# Minibinder variants against an HTH AraC/XylS-type domain

The binder covers a mostly helical, largely nonpolar surface of an HTH araC/xylS-type domain-containing protein. Every statement about binding here, like every structure, comes from computation rather than experiment.

Target sequence: MQLLKEHYTSERNIGFYADKLCLSPKYLSQMVLAASGRHVKDWVQDYVILEAKALLRSRQYTVLQVSDMLNFPNQSFFGVYFKKAVGCSLSMYQNME

Starting binder sequence: SMTLIEQLRDQMKKYRPKFERFARTGDDDALLRVMSRVKRNTGSPLVVLVVFLVVLKKAGKVPSKRLLRRFQEVLAQ

The predicted pose of the binder on its target:
Amino acid sequence: MQLLKEHYTSERNIGFYADKLCLSPKYLSQMVLAASGRHVKDWVQDYVILEAKALLRSRQYTVLQVSDMLNFPNQSFFGVYFKKAVGCSLSMYQNME
Amino acid sequence: SMTLIEQLRDQMKKYRPKFERFARTGDDDALLRVMSRVKRNTGSPLVVLVVFLVVLKKAGKVPSKRLLRRFQEVLAQ
Repeated sequence: MQLLKEHYTSERNIGFYADKLCLSPKYLSQMVLAASGRHVKDWVQDYVILEAKALLRSRQYTVLQVSDMLNFPNQSFFGVYFKKAVGCSLSMYQNME
Repeated sequence: SMTLIEQLRDQMKKYRPKFERFARTGDDDALLRVMSRVKRNTGSPLVVLVVFLVVLKKAGKVPSKRLLRRFQEVLAQ
């Protein structure tokens, strides 16, 4: 279940582009790690977080709306994901300048 | 997104003669110099990474450990 949730966020970012590049997912996984020293999931996390930050900083959307736009299963899952990646909660991030 | 694919195509087109030369010669240092230019042009580690992987795939080349380590330095610039 958790891998499935991670994968469909991945598919909308890196996985989607792997398909457009005509690379197999296995080749992409192996070569991303070898060439960058980082797993595909960490690259996907970076880009999801960059998009999350942009949407939050626009002040046009609620946290729930951002969670839905980024295809998270729910707001709680998004909050855990964001805190793990960024090191601070969504609340704290939104209150920063 | 469409922006990533557009940047990839732009950099592939811009440096096509150099990538074709890499496929013939296997000159890793020349490839790394082009990767540094792609990094500077785009400011995107992801575009740099995907260009590198596509170039290796098209060349049919398995990269050496030295090439991979030096490429990681390009990503970190």

In the starting model, binder helix 1 lies against the target's Tyr17, Lys20 and Leu21. Helix 3 runs across target Leu21, Leu23, Met31, Val32, Ala35, Ser36, Trp43 and Tyr47, while helix 4 covers Ala34 through Ser36. Each variant is made from the best design so far, and its mutations carry forward only if it improves on that design.

## 1. Position 71

With tyrosine in place of Phe71, the binder is predicted to fall far short of the starting design. Phe71, in helix 4, rests against target Ala35. The added hydroxyl may be hard to accommodate in a nonpolar contact, but the variant yields no reliable bound structure to check.

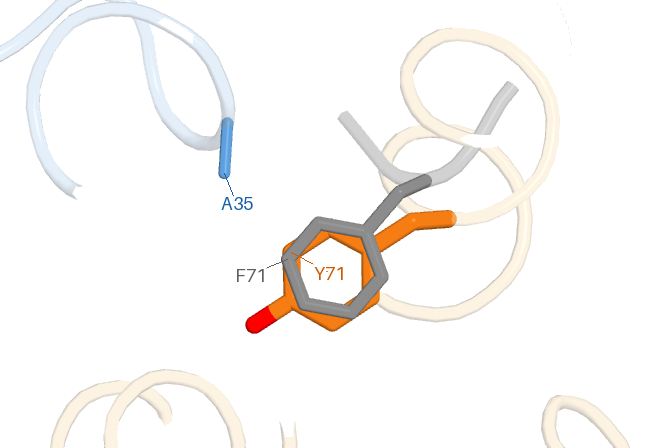
Tyrosine (orange) in place of binder Phe71 (gray), with target Ala35 (blue). Only one of the repeated predictions is pictured each time, with dashes for its possible hydrogen bonds; only those that persist from model to model count as bonds in the text.

## 2. Positions 4, 49 and 50

When methionine in place of Leu4 and isoleucine in place of both Leu49 and Val50 are introduced, predicted binding declines. Originally, Leu4 meets target Tyr17, Leu49 meets Val32, Ser36 and Trp43, and Val50 meets Leu21. The variant's placement is uncertain, and no single mutation can be blamed.

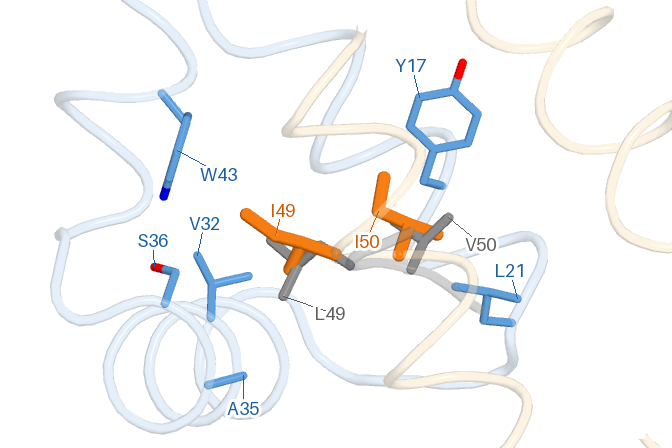
Isoleucine in place of Leu49 and Val50, with target Leu21, Val32, Ser36 and Trp43.

## 3. Positions 3, 8 and 45

With serine in place of Thr3, valine in place of Leu8 and glutamine in place of Pro45, the modelled binder roughly matches the starting design. Position 3 has no lasting target contact either way, and position 45 stays against target Trp43. Val8 only grazes target Leu21, but binder Ile5 now reaches it, perhaps compensating.

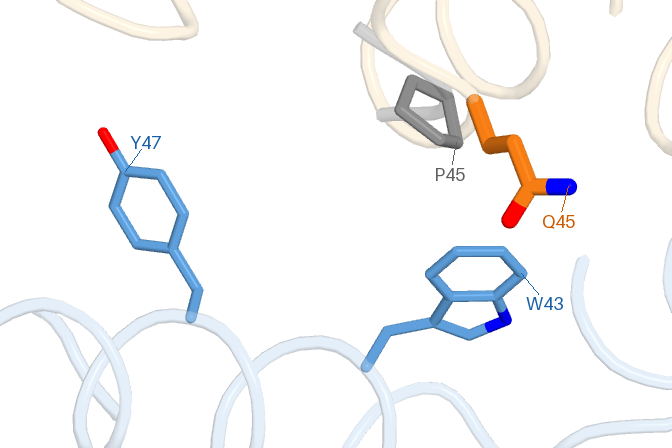
Glutamine in place of Pro45, with target Trp43 and Tyr47.

## 4. Position 50

The predicted outcome of leucine in place of Val50 is an improvement, and the mutation is kept. Both side chains contact target Leu21 from helix 3. Leucine reaches farther and favors a helix more than valine does, so it plausibly makes the same contact more snugly.

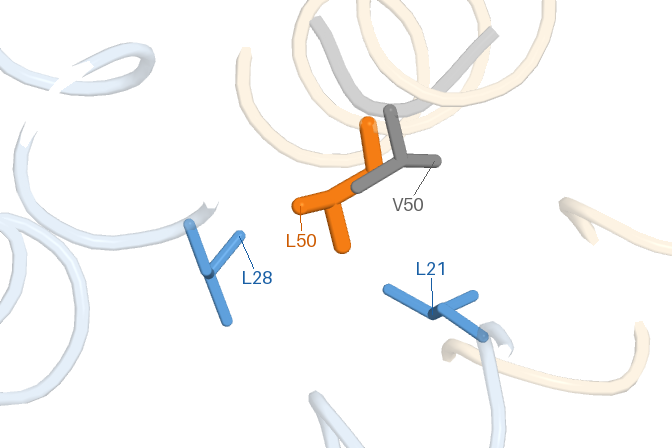
Leucine in place of Val50, with target Leu21 and Leu28.

## 5. Position 8

When valine in place of Leu8 enters the best design so far, computed binding improves, so Val8 carries forward. It still touches target Leu21, now joined by binder Ile5. Hydrogen bonds appear from binder Arg9 to the target's Lys20 backbone, and from the binder's Leu53 backbone to target Tyr27. A shorter side chain may let helix 1 settle closer. Context seems to matter, since variant 3 has this mutation among different neighbors and shows no gain.

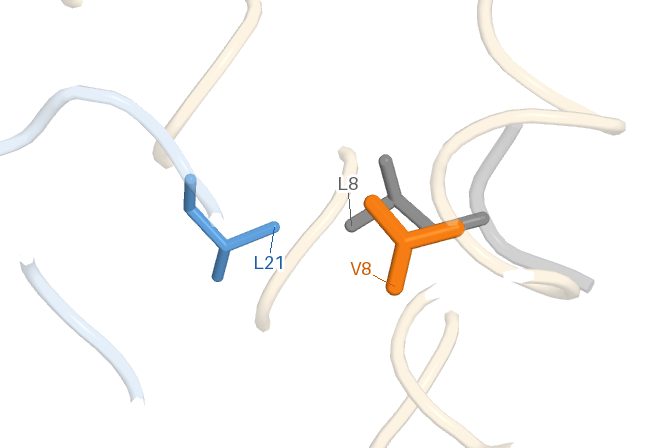
Valine in place of Leu8, with target Leu21.

## 6. Position 54

With phenylalanine in place of Val54, the binder is predicted to underperform the best design so far. Either helix 3 residue touches target Leu21, so the contacts do not explain the loss. The ring may crowd a site already shared with binder Ile5, Val8 and Leu50.

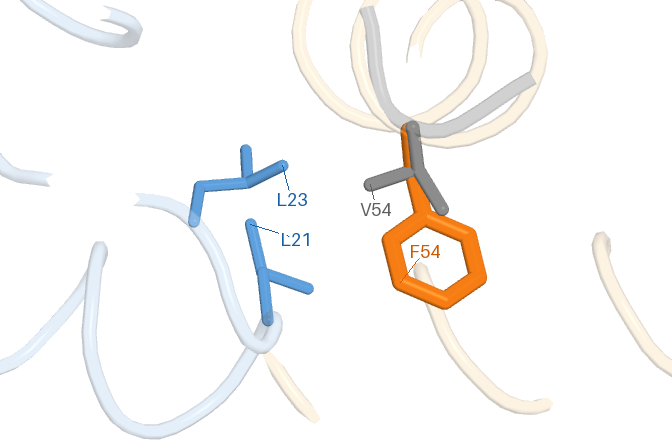
Phenylalanine in place of Val54, with target Leu21 and Leu23.

## 7. Position 49

The computed outcome of tyrosine in place of Leu49 is a large loss. Leu49 extends from helix 3 between target Val32, Ser36 and Trp43. A long, polar-tipped ring probably does not fit there, although no dependable model of the complex emerges.

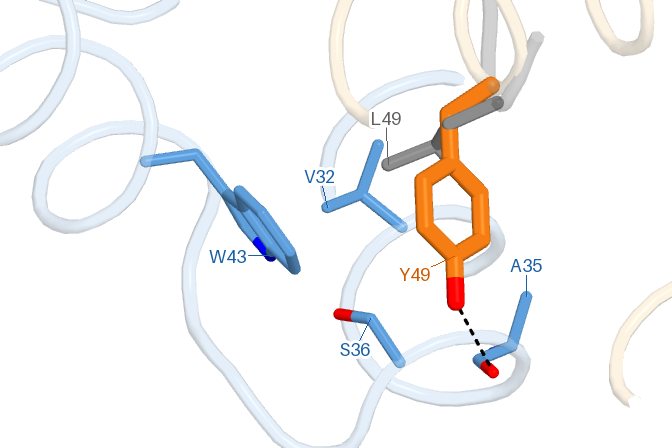
Tyrosine in place of Leu49, with target Val32, Ala35, Ser36 and Trp43.

## 8. Positions 4, 68 and 71

When the binder takes isoleucine in place of Leu4, serine in place of Leu68 and methionine in place of Phe71, predicted binding declines. Ile4 reaches target Tyr47 as well as Tyr17. In helix 4, Ser68 trades nonpolar contact with target Ala34 and Ala35 for a hydrogen bond to the Ala34 backbone, while binder Gln72 loses its own bond there. Met71 scarcely reaches Ala35. Thinner cover over these alanines may be the cost, though the mutations are not separated.

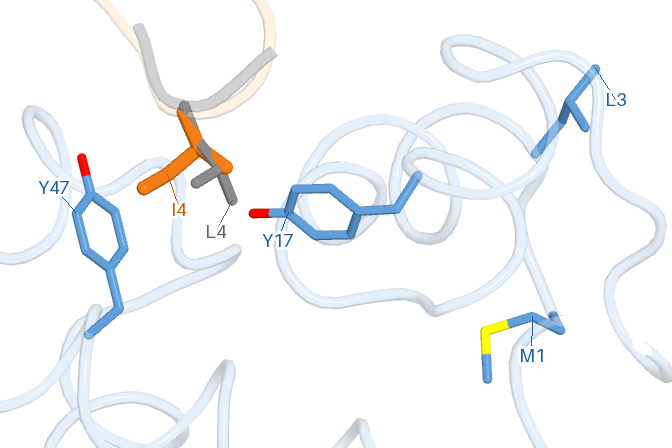
Isoleucine in place of Leu4, with target Tyr17 and Tyr47.

## 9. Position 46

With alanine in place of Leu46, the binder is expected to roughly match the best design so far, and Leu46 stays. Alanine preserves the contact with target Trp43, suggesting that leucine's extra bulk adds little at this helix 3 position.

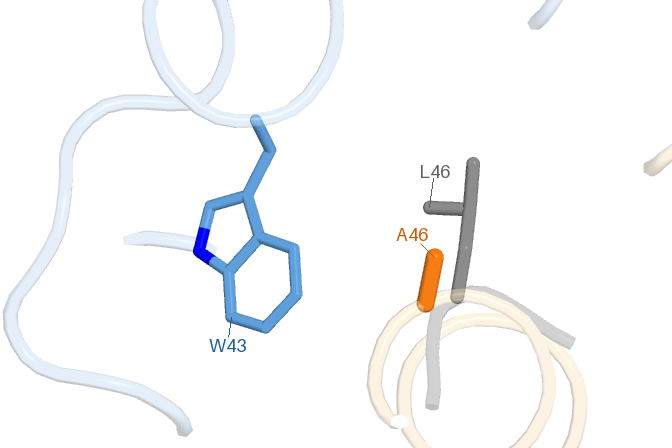
Alanine in place of Leu46, with target Trp43.

## 10. Position 57

The modelled outcome of methionine in place of Lys57 is a loss. Both side chains lie against target Leu23 and Tyr27. The Met57 backbone adds a hydrogen bond to Tyr27, and binder Val54 now reaches Leu23. These gains do not explain the decline, which may instead reflect the missing charge.

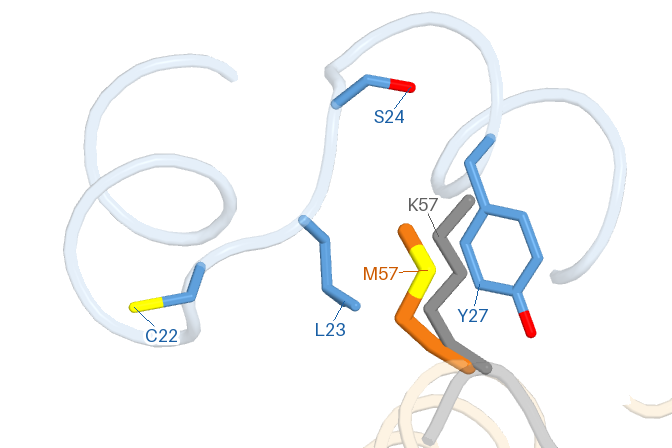
Methionine in place of Lys57, with target Leu23 and Tyr27.

## 11. Position 49

When isoleucine in place of Leu49 is introduced alone, predicted binding improves, and Ile49 is kept. It retains target Val32, Ser36 and Trp43 as neighbors, while the binder's Leu4 backbone gains a hydrogen bond to target Tyr47. Different branching at the same size may seat the binder better. The loss in variant 2 therefore probably stems from its other mutations or its earlier background.

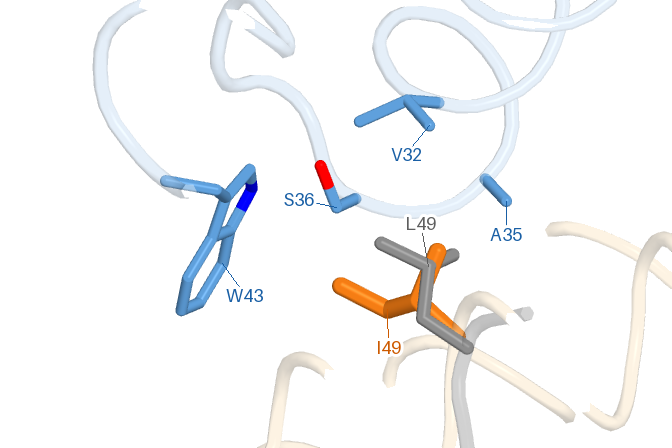
Isoleucine in place of Leu49, with target Val32, Ala35, Ser36 and Trp43.

## 12. Positions 4, 54 and 72

With alanine in place of Leu4, leucine in place of Val54 and phenylalanine in place of Gln72, the modelled binder falls far below the best design so far. Ala4 loses target Tyr17, and Leu54 shifts from target Leu21 to Leu23. Phe72 touches target Ser36 but cannot supply glutamine's hydrogen bond to the Ala34 backbone. Binder Ile49 and Phe52 lose Ser36 and Ala35, respectively, while new contacts form at target Phe16 and Tyr47. Together, the mutations seem to shift the binder's seating.

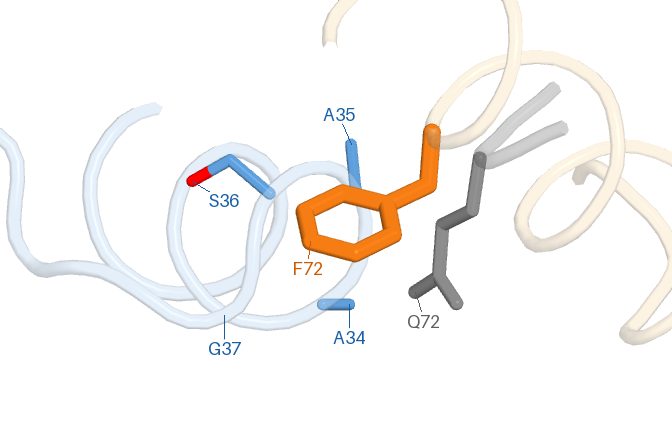
Phenylalanine in place of Gln72, with target Ala34, Ala35 and Ser36.

## 13. Position 50

The predicted outcome of valine in place of Leu50 is a large loss. Contact with target Leu21 persists, so the partner alone does not account for it. As in variant 4, leucine's reach or helical preference is the likely difference.

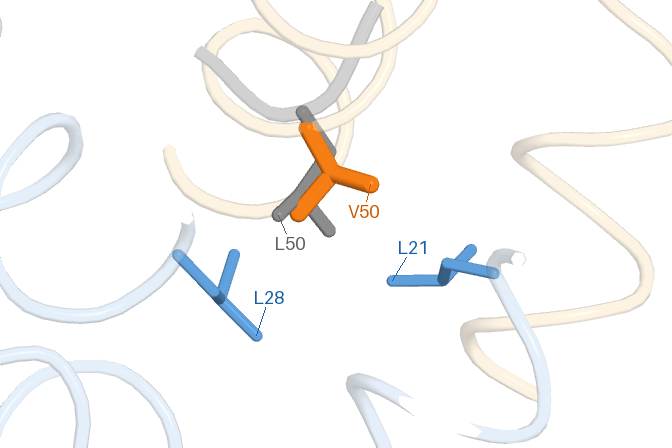
Valine in place of Leu50, with target Leu21 and Leu28.

## 14. Position 53

When valine in place of Leu53 is introduced, computed binding holds about steady, and the mutation is set aside. This helix 3 position keeps target Met31, loses Val32, and exchanges its backbone hydrogen bond to Tyr27 for a packing contact. The changes appear to balance.

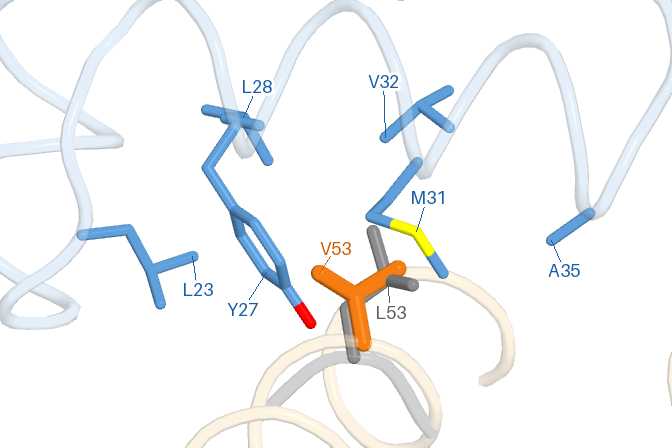
Valine in place of Leu53, with target Tyr27, Met31 and Val32.

## 15. Position 68

With tryptophan in place of Leu68, the binder is predicted to trail the best design so far by a wide margin. The ring keeps target Ala35 but meets Met31 instead of Ala34. Binder Gln72 gains a hydrogen bond to the Ala35 backbone, yet Ile49 loses target Ser36 and Phe52 loses Ala35. The bulky indole may wedge helix 3 away from this stretch.

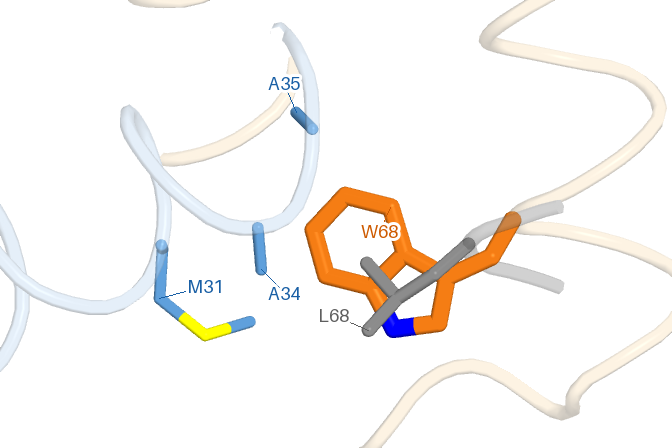
Tryptophan in place of Leu68, with target Met31, Ala34 and Ala35.

## 16. Positions 4, 9 and 52

The computed outcome of asparagine in place of Leu4, leucine in place of Arg9 and tryptophan in place of Phe52 is a large loss. Asn4 hydrogen-bonds to target Glu11 and Tyr17, giving up leucine's contacts with both tyrosines' nonpolar surfaces. Leu9 loses the bond to the target's Lys20 backbone, and Trp52 loses Ala35. Binder Ile49 and Leu53 also part from target Ser36 and Val32, respectively. Any of these could contribute.

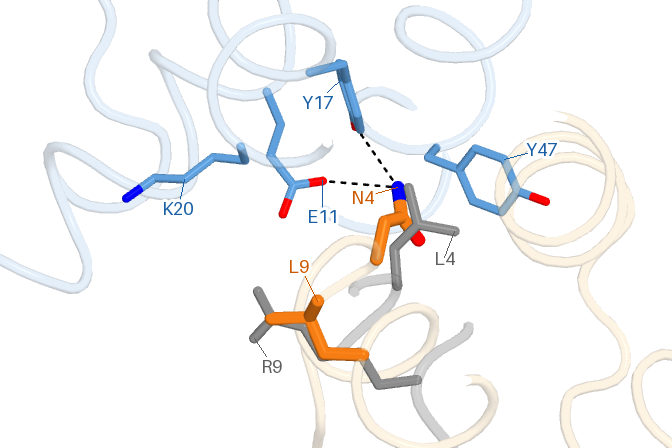
Asparagine in place of Leu4 and leucine in place of Arg9, with target Glu11, Tyr17, Lys20 and Tyr47.

## 17. Positions 45, 53 and 72

When lysine in place of Pro45, valine in place of Leu53 and arginine in place of Gln72 arrive together, predicted binding improves, and all three carry forward. Lys45 stays against target Trp43, and Val53 meets Tyr27 and Met31 as in variant 14. Arg72 keeps the hydrogen bond to the target's Ala34 backbone and extends its contact from Ala35 to include Ser36. Val53 alone is neutral, so the gain probably involves position 45, position 72 or the combination.

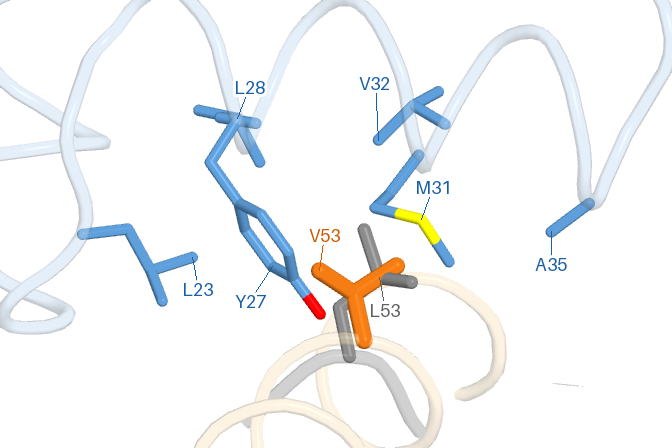
Valine in place of Leu53, with target Tyr27, Met31 and Val32.

## 18. Position 45

With glutamate in place of Lys45, the binder is expected to perform about as well as the best design so far, and Lys45 stays. Both residues lean on target Trp43, presumably through their methylene groups, so the sign of the charge seems to matter little.

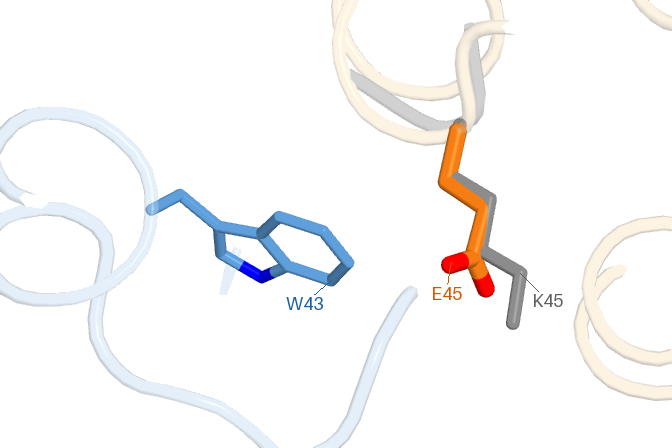
Glutamate in place of Lys45, with target Trp43.

## The resulting design

Variant 17 is the best overall and is predicted to bind far better than the start, from which it differs by Val8, Lys45, Ile49, Leu50, Val53 and Arg72.

Final binder sequence: SMTLIEQVRDQMKKYRPKFERFARTGDDDALLRVMSRVKRNTGSKLVVILVFVVVLKKAGKVPSKRLLRRFREVLAQ

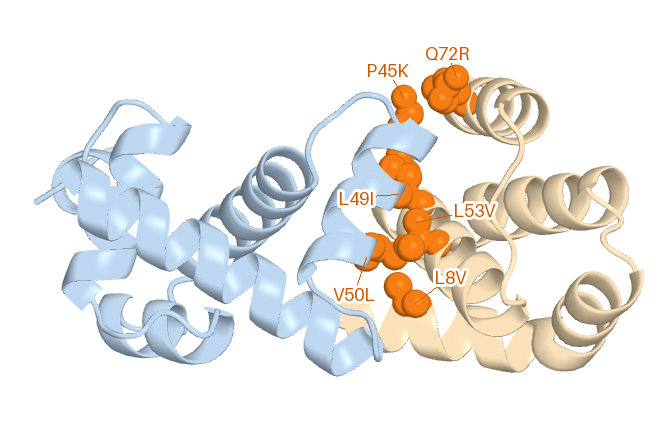
The final complex, with the target pale blue, the binder pale orange and side chains that differ from the start as orange spheres.

## What this target wants from a binder

The predictions favor closely sized aliphatic side chains at the center of the interface. Binder Ile49 suits the site formed by target Val32, Ser36 and Trp43, while Leu50 and the smaller Val8 suit target Leu21. Single mutations support each choice, and also favor valine over phenylalanine at 54 and lysine over methionine at 57.

Over target Ala34 to Ser36, the models favor Leu68 and Phe71. A hydrogen-bond donor at 72 also looks useful, as do Phe52 against target Ala35, Leu4 against Tyr17 and Tyr47, and Arg9 at the Lys20 backbone, though these are changed only in combinations. Binder positions 45, 46 and 53 appear more tolerant.

The predictions argue against tyrosine at 49 or 71, tryptophan at 68 and valine at 50. They reward a good fit more consistently than added bulk or extra contacts.